Designing a nanobody against ribosomal protein bS18

The target is small ribosomal subunit protein bS18 from Pseudothermotoga lettingae.

Target sequence: MAQQQKKRRKRKVKKCKLCEMKVEYVDYKDLRLLNEFLTDKAKIIPKRVTGNCAKHQRMIKIAIKRARHMALLPFIKL

Starting nanobody, numbered sequentially along the chain: EVQLVESGGGVVQPGGSLRLSCAASGFSINAYRMHWVRQAPGKGPEWVSSITARLGITLYADSVKGRFTISRDNSKNTLYLQMNSLRPEDTALYYCARTDGLNEYSPGGGVEYDYSSQGTLVTVSS

Nothing here is measured: every structure and every effect on binding is a model's prediction.

Step 1. With the starting nanobody as our baseline, does the T52R, I57V variant retain, exceed or fall short of its binding?

Result: It is predicted to fall far short. Binder T52 hydrogen-bonds to target E36, and binder I57 rests against target F37 and T50, but the variant cannot be placed reliably. Arginine may be too long for the threonine's space, though the shorter valine could share the blame.

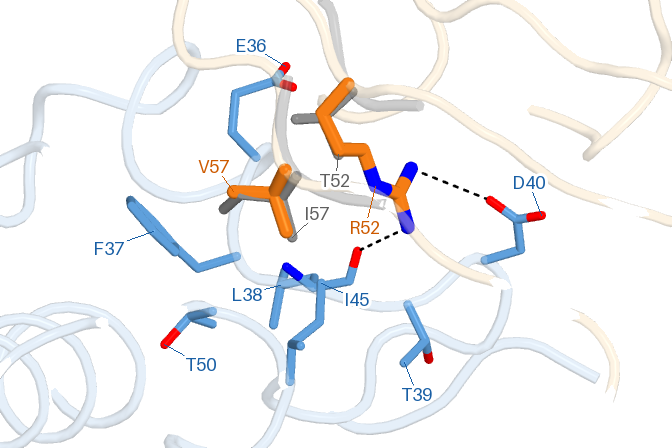
T52R and I57V near target E36, F37 and T50, with old side chains gray, new ones orange and target residues blue. The close-ups each come from a single predicted structure, whose polar contacts are dashed; the description keeps to bonds found in a majority of the models.

Step 2. Is there any binding penalty from V111L?

Result: None is predicted, and no bonus either. Valine and leucine both lie against target D40, so the extra carbon finds no new partner. The baseline stays.

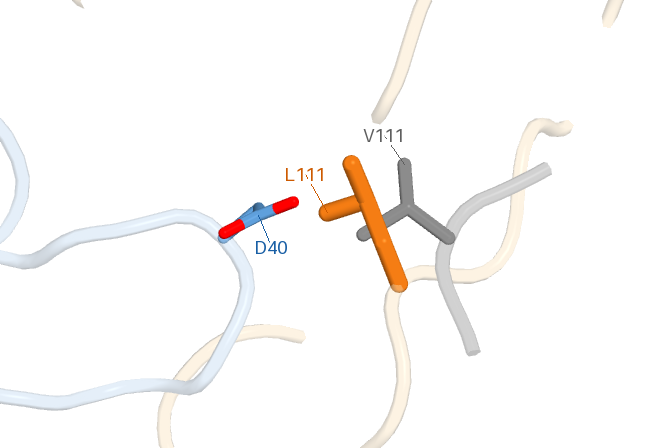
V111L beside target D40.

Step 3. Is a variant with T52N, A53N, L102I and E104D likely to gain or lose affinity?

Result: Likely to lose a great deal. In the baseline, binder T52 and the A53 backbone hydrogen-bond to target E36, binder L102 touches target L31 and N35, and the binder's E104 backbone bonds to target K77. The variant has no dependable binding geometry, and we cannot single out a culprit.

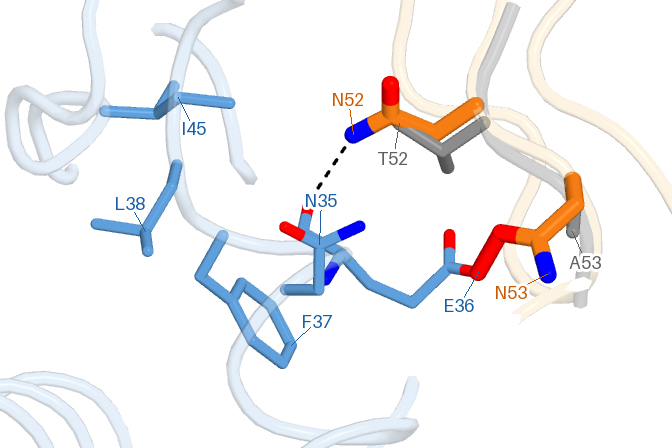
T52N and A53N near target N35, E36 and F37.

Step 4. Does G110E match, beat or trail the baseline's binding?

Result: It is expected to roughly match it. Neither glycine nor glutamate holds a lasting contact with the target, so the added charge seems to have no partner in this design. We keep glycine.

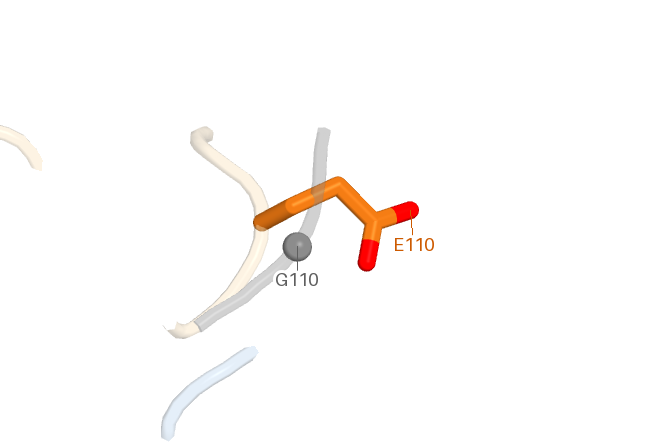
G110E, with no target residue close enough to draw.

Step 5. Do A53G and L102F cost any binding?

Result: No appreciable cost is predicted, nor any gain. Binder position 53 bonds to target E36 through its backbone, which glycine can also do. Binder F102 gives up leucine's packing against target L31 and N35 and only grazes R32; the contacts do not explain why this is tolerated. Neither substitution is kept.

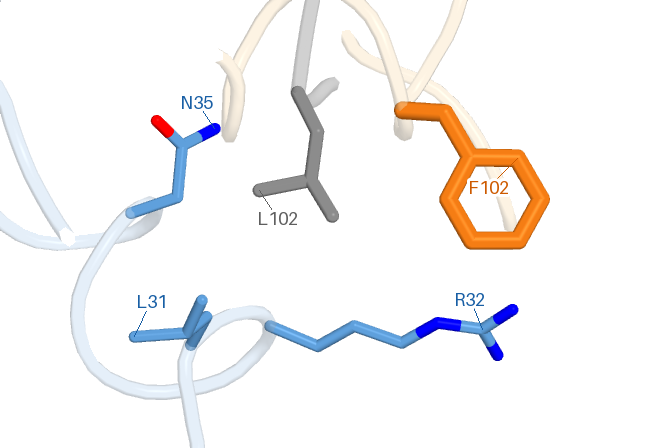
L102F near target L31, R32 and N35.

Step 6. Should we expect L102I with V111L to raise or lower affinity?

Result: Predicted affinity rises, and both enter the baseline. Binder I102 still meets target L31, now leans on R32, and hydrogen-bonds to N35 through its backbone. Binder L111 stays against target D40, joined by binder W47, while binder E104 settles against target N35. Since V111L alone changed little, isoleucine's branching close to the backbone is the likelier cause, though the two may cooperate.

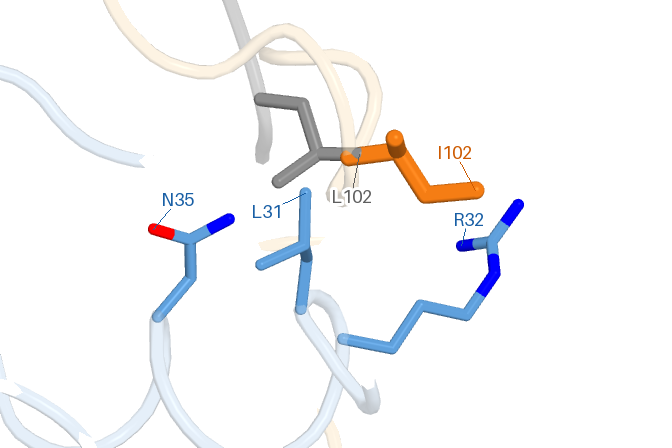
L102I near target L31, R32 and N35.

Step 7. Does the L55K, G101E variant retain, exceed or fall short of this new baseline's binding?

Result: It falls far short in the prediction, with no trustworthy placement on the target. Binder L55 normally nestles against target K17, E36 and F37, where lysine would bring a positive charge near K17. Binder G101 bonds to target N35 through its backbone, and glutamate may crowd that approach. Either could be responsible.

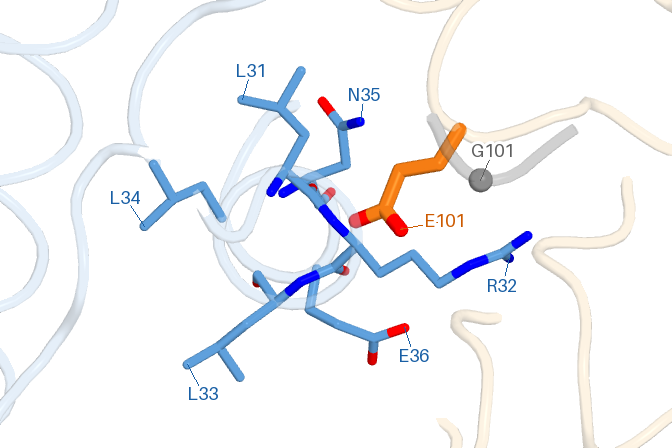
G101E laid onto the earlier design's pose, near target R32, N35 and E36.

Step 8. Any binding penalty from A31L?

Result: The model gives neither penalty nor bonus. Binder residue 31 only brushes target R32, whether alanine or leucine, which suggests it is too peripheral for the added bulk to matter. Alanine stays.

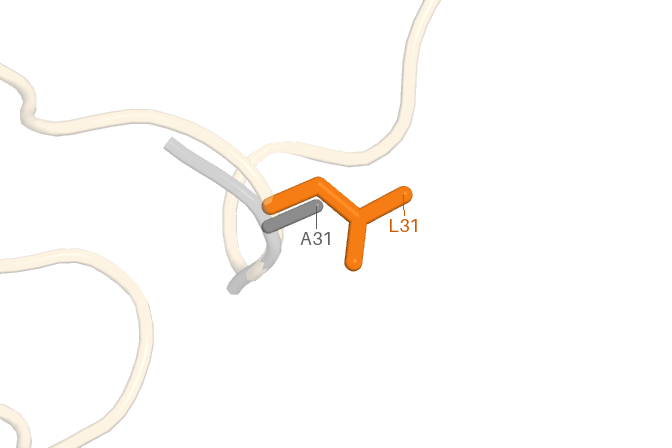
A31L, with no target residue near enough to draw.

Step 9. Are I57L, T58S, D100F and Y105V together likely to gain or lose affinity?

Result: Likely to lose heavily. Binder positions 57 and 58 keep their contacts. Binder F100, however, loses the backbone bond to target R32, and binder V105 loses tyrosine's packing against target L38, A42 and P74 and its hydrogen bond to the T39 backbone. Binder I102 and E104 also let go of target N35. The damage therefore seems to lie in the binder's long CDR3 loop, which carries positions 100 to 105.

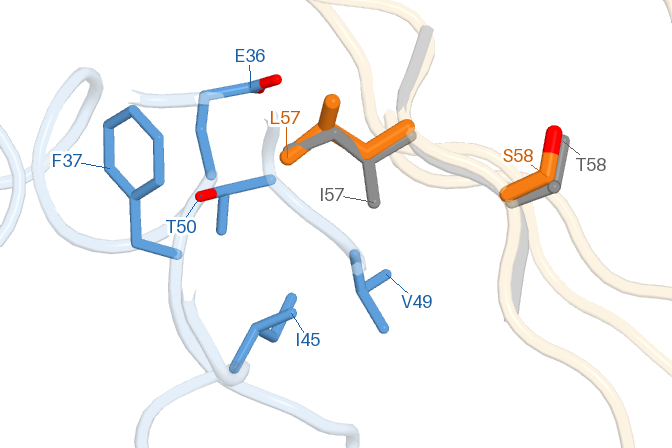
I57L and T58S near target F37, V49 and T50.

Step 10. Does R54S with I102P bind as well as the baseline, better or worse?

Result: Worse, by prediction. Binder S54 preserves the backbone bond to target E36, but binder P102 loses hold of target L31, R32 and N35, and neighboring binder G101 and E104 lose target N35 too. Proline restricts the backbone and has no amide hydrogen to donate, making it the likelier cause, though it is not tested alone.

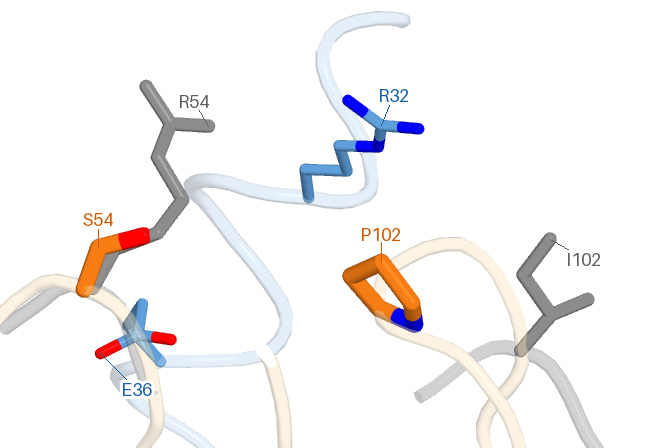
I102P and R54S near target R32 and E36, with the old binder laid onto the new pose.

Step 11. Is there a binding penalty for L55Q with Y105W?

Result: Yes, a large predicted penalty, and no convincing complex forms. Glutamine puts a polar amide where leucine lay against target F37. Tryptophan is bulkier than tyrosine and lacks its hydroxyl, so it may fit poorly beside target L38, A42 and P74. We cannot separate these effects.

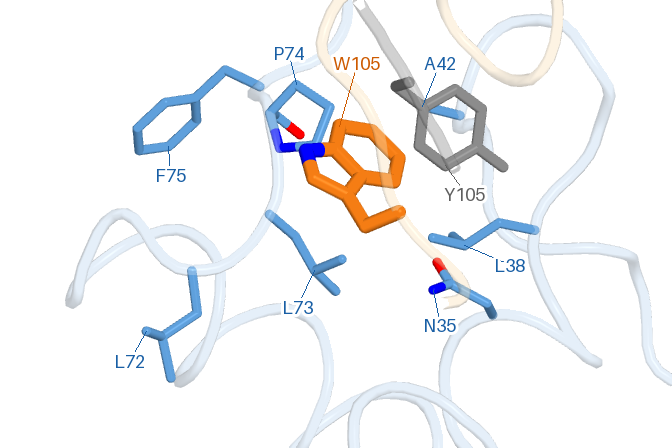
Y105W laid onto the earlier design's pose, near target L38, A42 and P74.

Step 12. Would G101K with Y105I be likely to gain or lose affinity?

Result: Likely to lose it. Binder K101 drops the backbone bond to target N35 and sits close to target R32, where like charges probably repel. Binder I105 merely skims target L31, L72, L73 and P74, without tyrosine's firm packing or hydrogen bond. Both may contribute, and the baseline remains that of step 6.

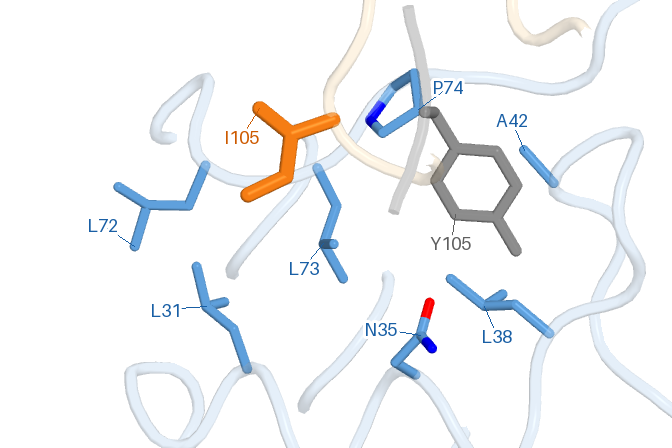
Y105I near target L31, L38, A42 and P74.

Step 13. On this baseline, does G110E retain, exceed or fall short of the current binding?

Result: It is predicted to exceed it, and is kept. Where glycine only brushed target D40, glutamate forms a salt bridge with target K41, and binder R54 gains packing against target E36. The same substitution was neutral in step 4. Presumably binder I102 and L111 now hold the loop where the charge can reach a partner.

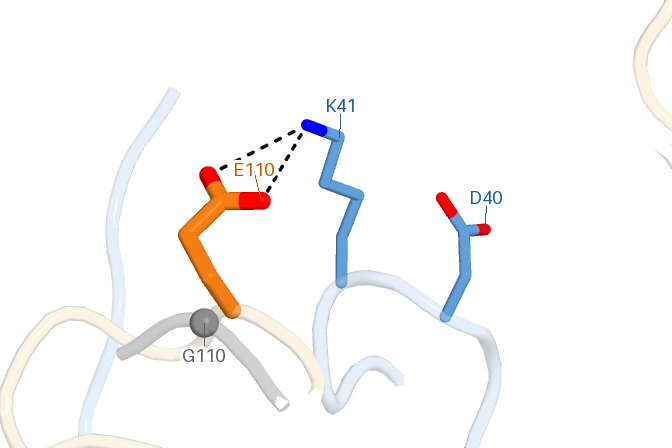
G110E near target D40 and K41.

Step 14. Do E104R, S106D, E110G and Y113F carry a binding penalty?

Result: Yes, a severe one is predicted. Returning binder position 110 to glycine removes the bridge to target K41, undoing the previous gain. Binder R104 leaves target N35, binder D106 loses a faint contact with target P74, and binder position 113 has no stable contact either way. The nanobody also shifts, and its I102 loses target L31 and N35, so the missing bridge is probably only part of the cost.

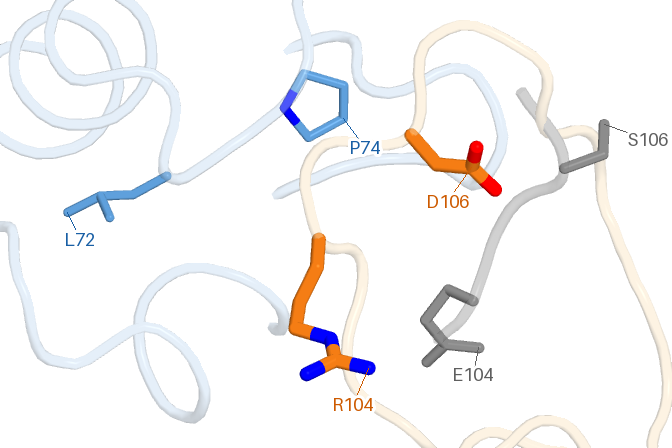
E104R and S106D near target L72 and P74, with the old binder laid onto the new pose.

Step 15. Is affinity likely to rise or fall with R54M and E110R?

Result: Likely to fall. Binder M54 keeps its hold on target E36 and adds packing against R32 and L33. But binder R110, being positive, cannot pair with target K41, and as the nanobody shifts its I102 again loses target L31 and N35. The added packing apparently does not cover these losses.

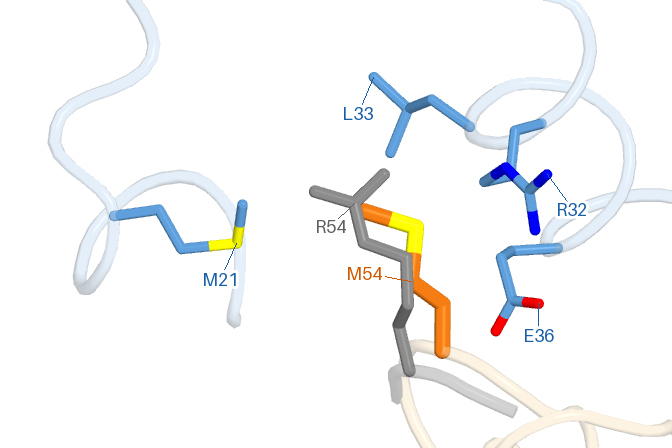
R54M near target M21, R32, L33 and E36.

Step 16. Does a variant with R33Q, D100N, G101F and E110D match, beat or trail the baseline's binding?

Result: It is expected to trail far behind, and its position on the target is uncertain. Binder R33 normally hydrogen-bonds to the target backbone at N35 and L38, while binder D100, G101 and E110 engage target R32, N35 and K41, respectively. Shorter reach at 33 or 110, lost charge at 33 or 100, or bulk at 101 could each matter.

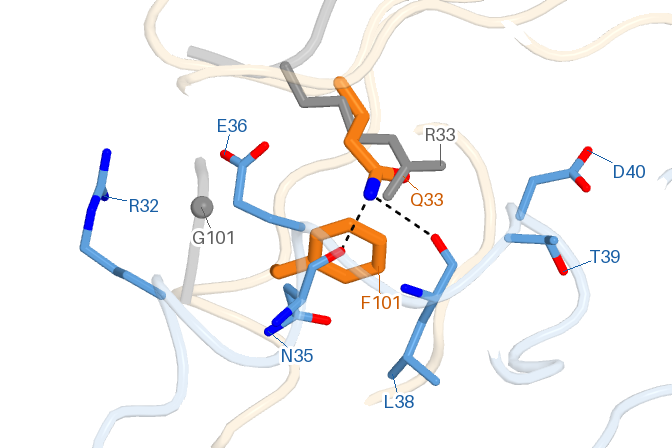
R33Q and G101F near target R32, N35, L38 and D40.

Step 17. Any binding penalty from I29V, N30S, G101S and N103L?

Result: None; the prediction is a bonus, and all four are kept. Binder positions 29 and 30 make no lasting target contact before or after. Binder S101 hydrogen-bonds to target R32, and the backbone of binder L103, a previously unengaged position, takes over bonding to target N35 from binder positions 101 and 102. Target D40 gains a salt bridge with binder R33 and hydrogen bonds with binder H35 and W47. This richer polar network plausibly explains the gain, but no single substitution can claim it.

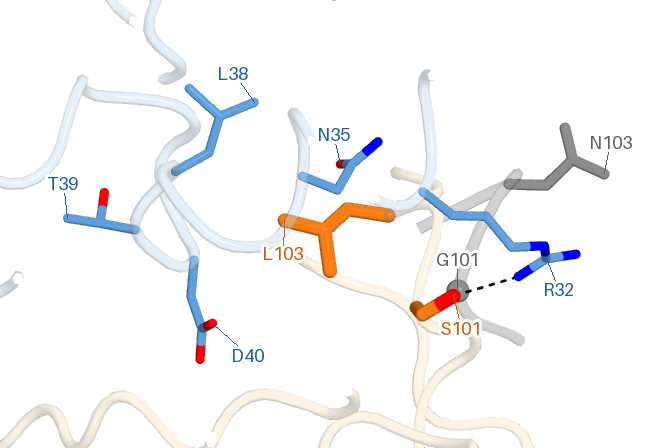
G101S and N103L near target R32, N35 and D40.

The design from step 17 is the best overall, with predicted binding far better than at the start. It carries I29V, N30S, G101S, L102I, N103L, G110E and V111L.

Final sequence: EVQLVESGGGVVQPGGSLRLSCAASGFSVSAYRMHWVRQAPGKGPEWVSSITARLGITLYADSVKGRFTISRDNSKNTLYLQMNSLRPEDTALYYCARTDSILEYSPGGELEYDYSSQGTLVTVSS

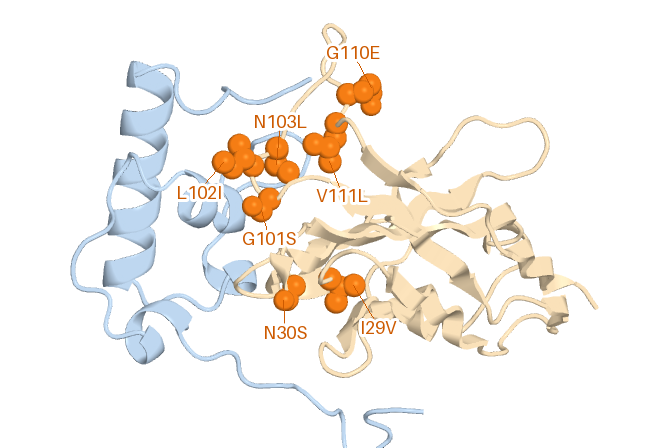
The final complex, with the target pale blue, the binder pale orange and side chains that differ from the start as orange spheres.

So what does this target want from a binder? The predictions favor polar partners for its two acidic anchors. Target D40 is surrounded by the positive charge of binder R33 and hydrogen bonds from binder H35, W47 and S50, with L111 alongside. Target E36 is held by binder T52 and the backbone of positions 53 to 55. Next to these, nonpolar binder L55, I57 and L59 cover target F37, T50 and I45.

In the binder's CDR3, the predictions favor acidic D100 and a small, polar S101 facing target R32, isoleucine at 102 against target L31 and R32, and a backbone able to bond to target N35, finally at 103. They also favor tyrosine at 105, which ends up against target D40, P74 and K77, and glutamate at 110 when it can reach target K41.

They argue against bulky or charged residues at binder position 101, proline at 102, a positive charge at 110, polar residues at 55, and replacing R33, T52 or Y105. Each of these warnings comes from substitutions made in combination, so treat it as an inference. And since a neutral substitution can become useful once its neighbors change, it can be worth trying again on a new baseline.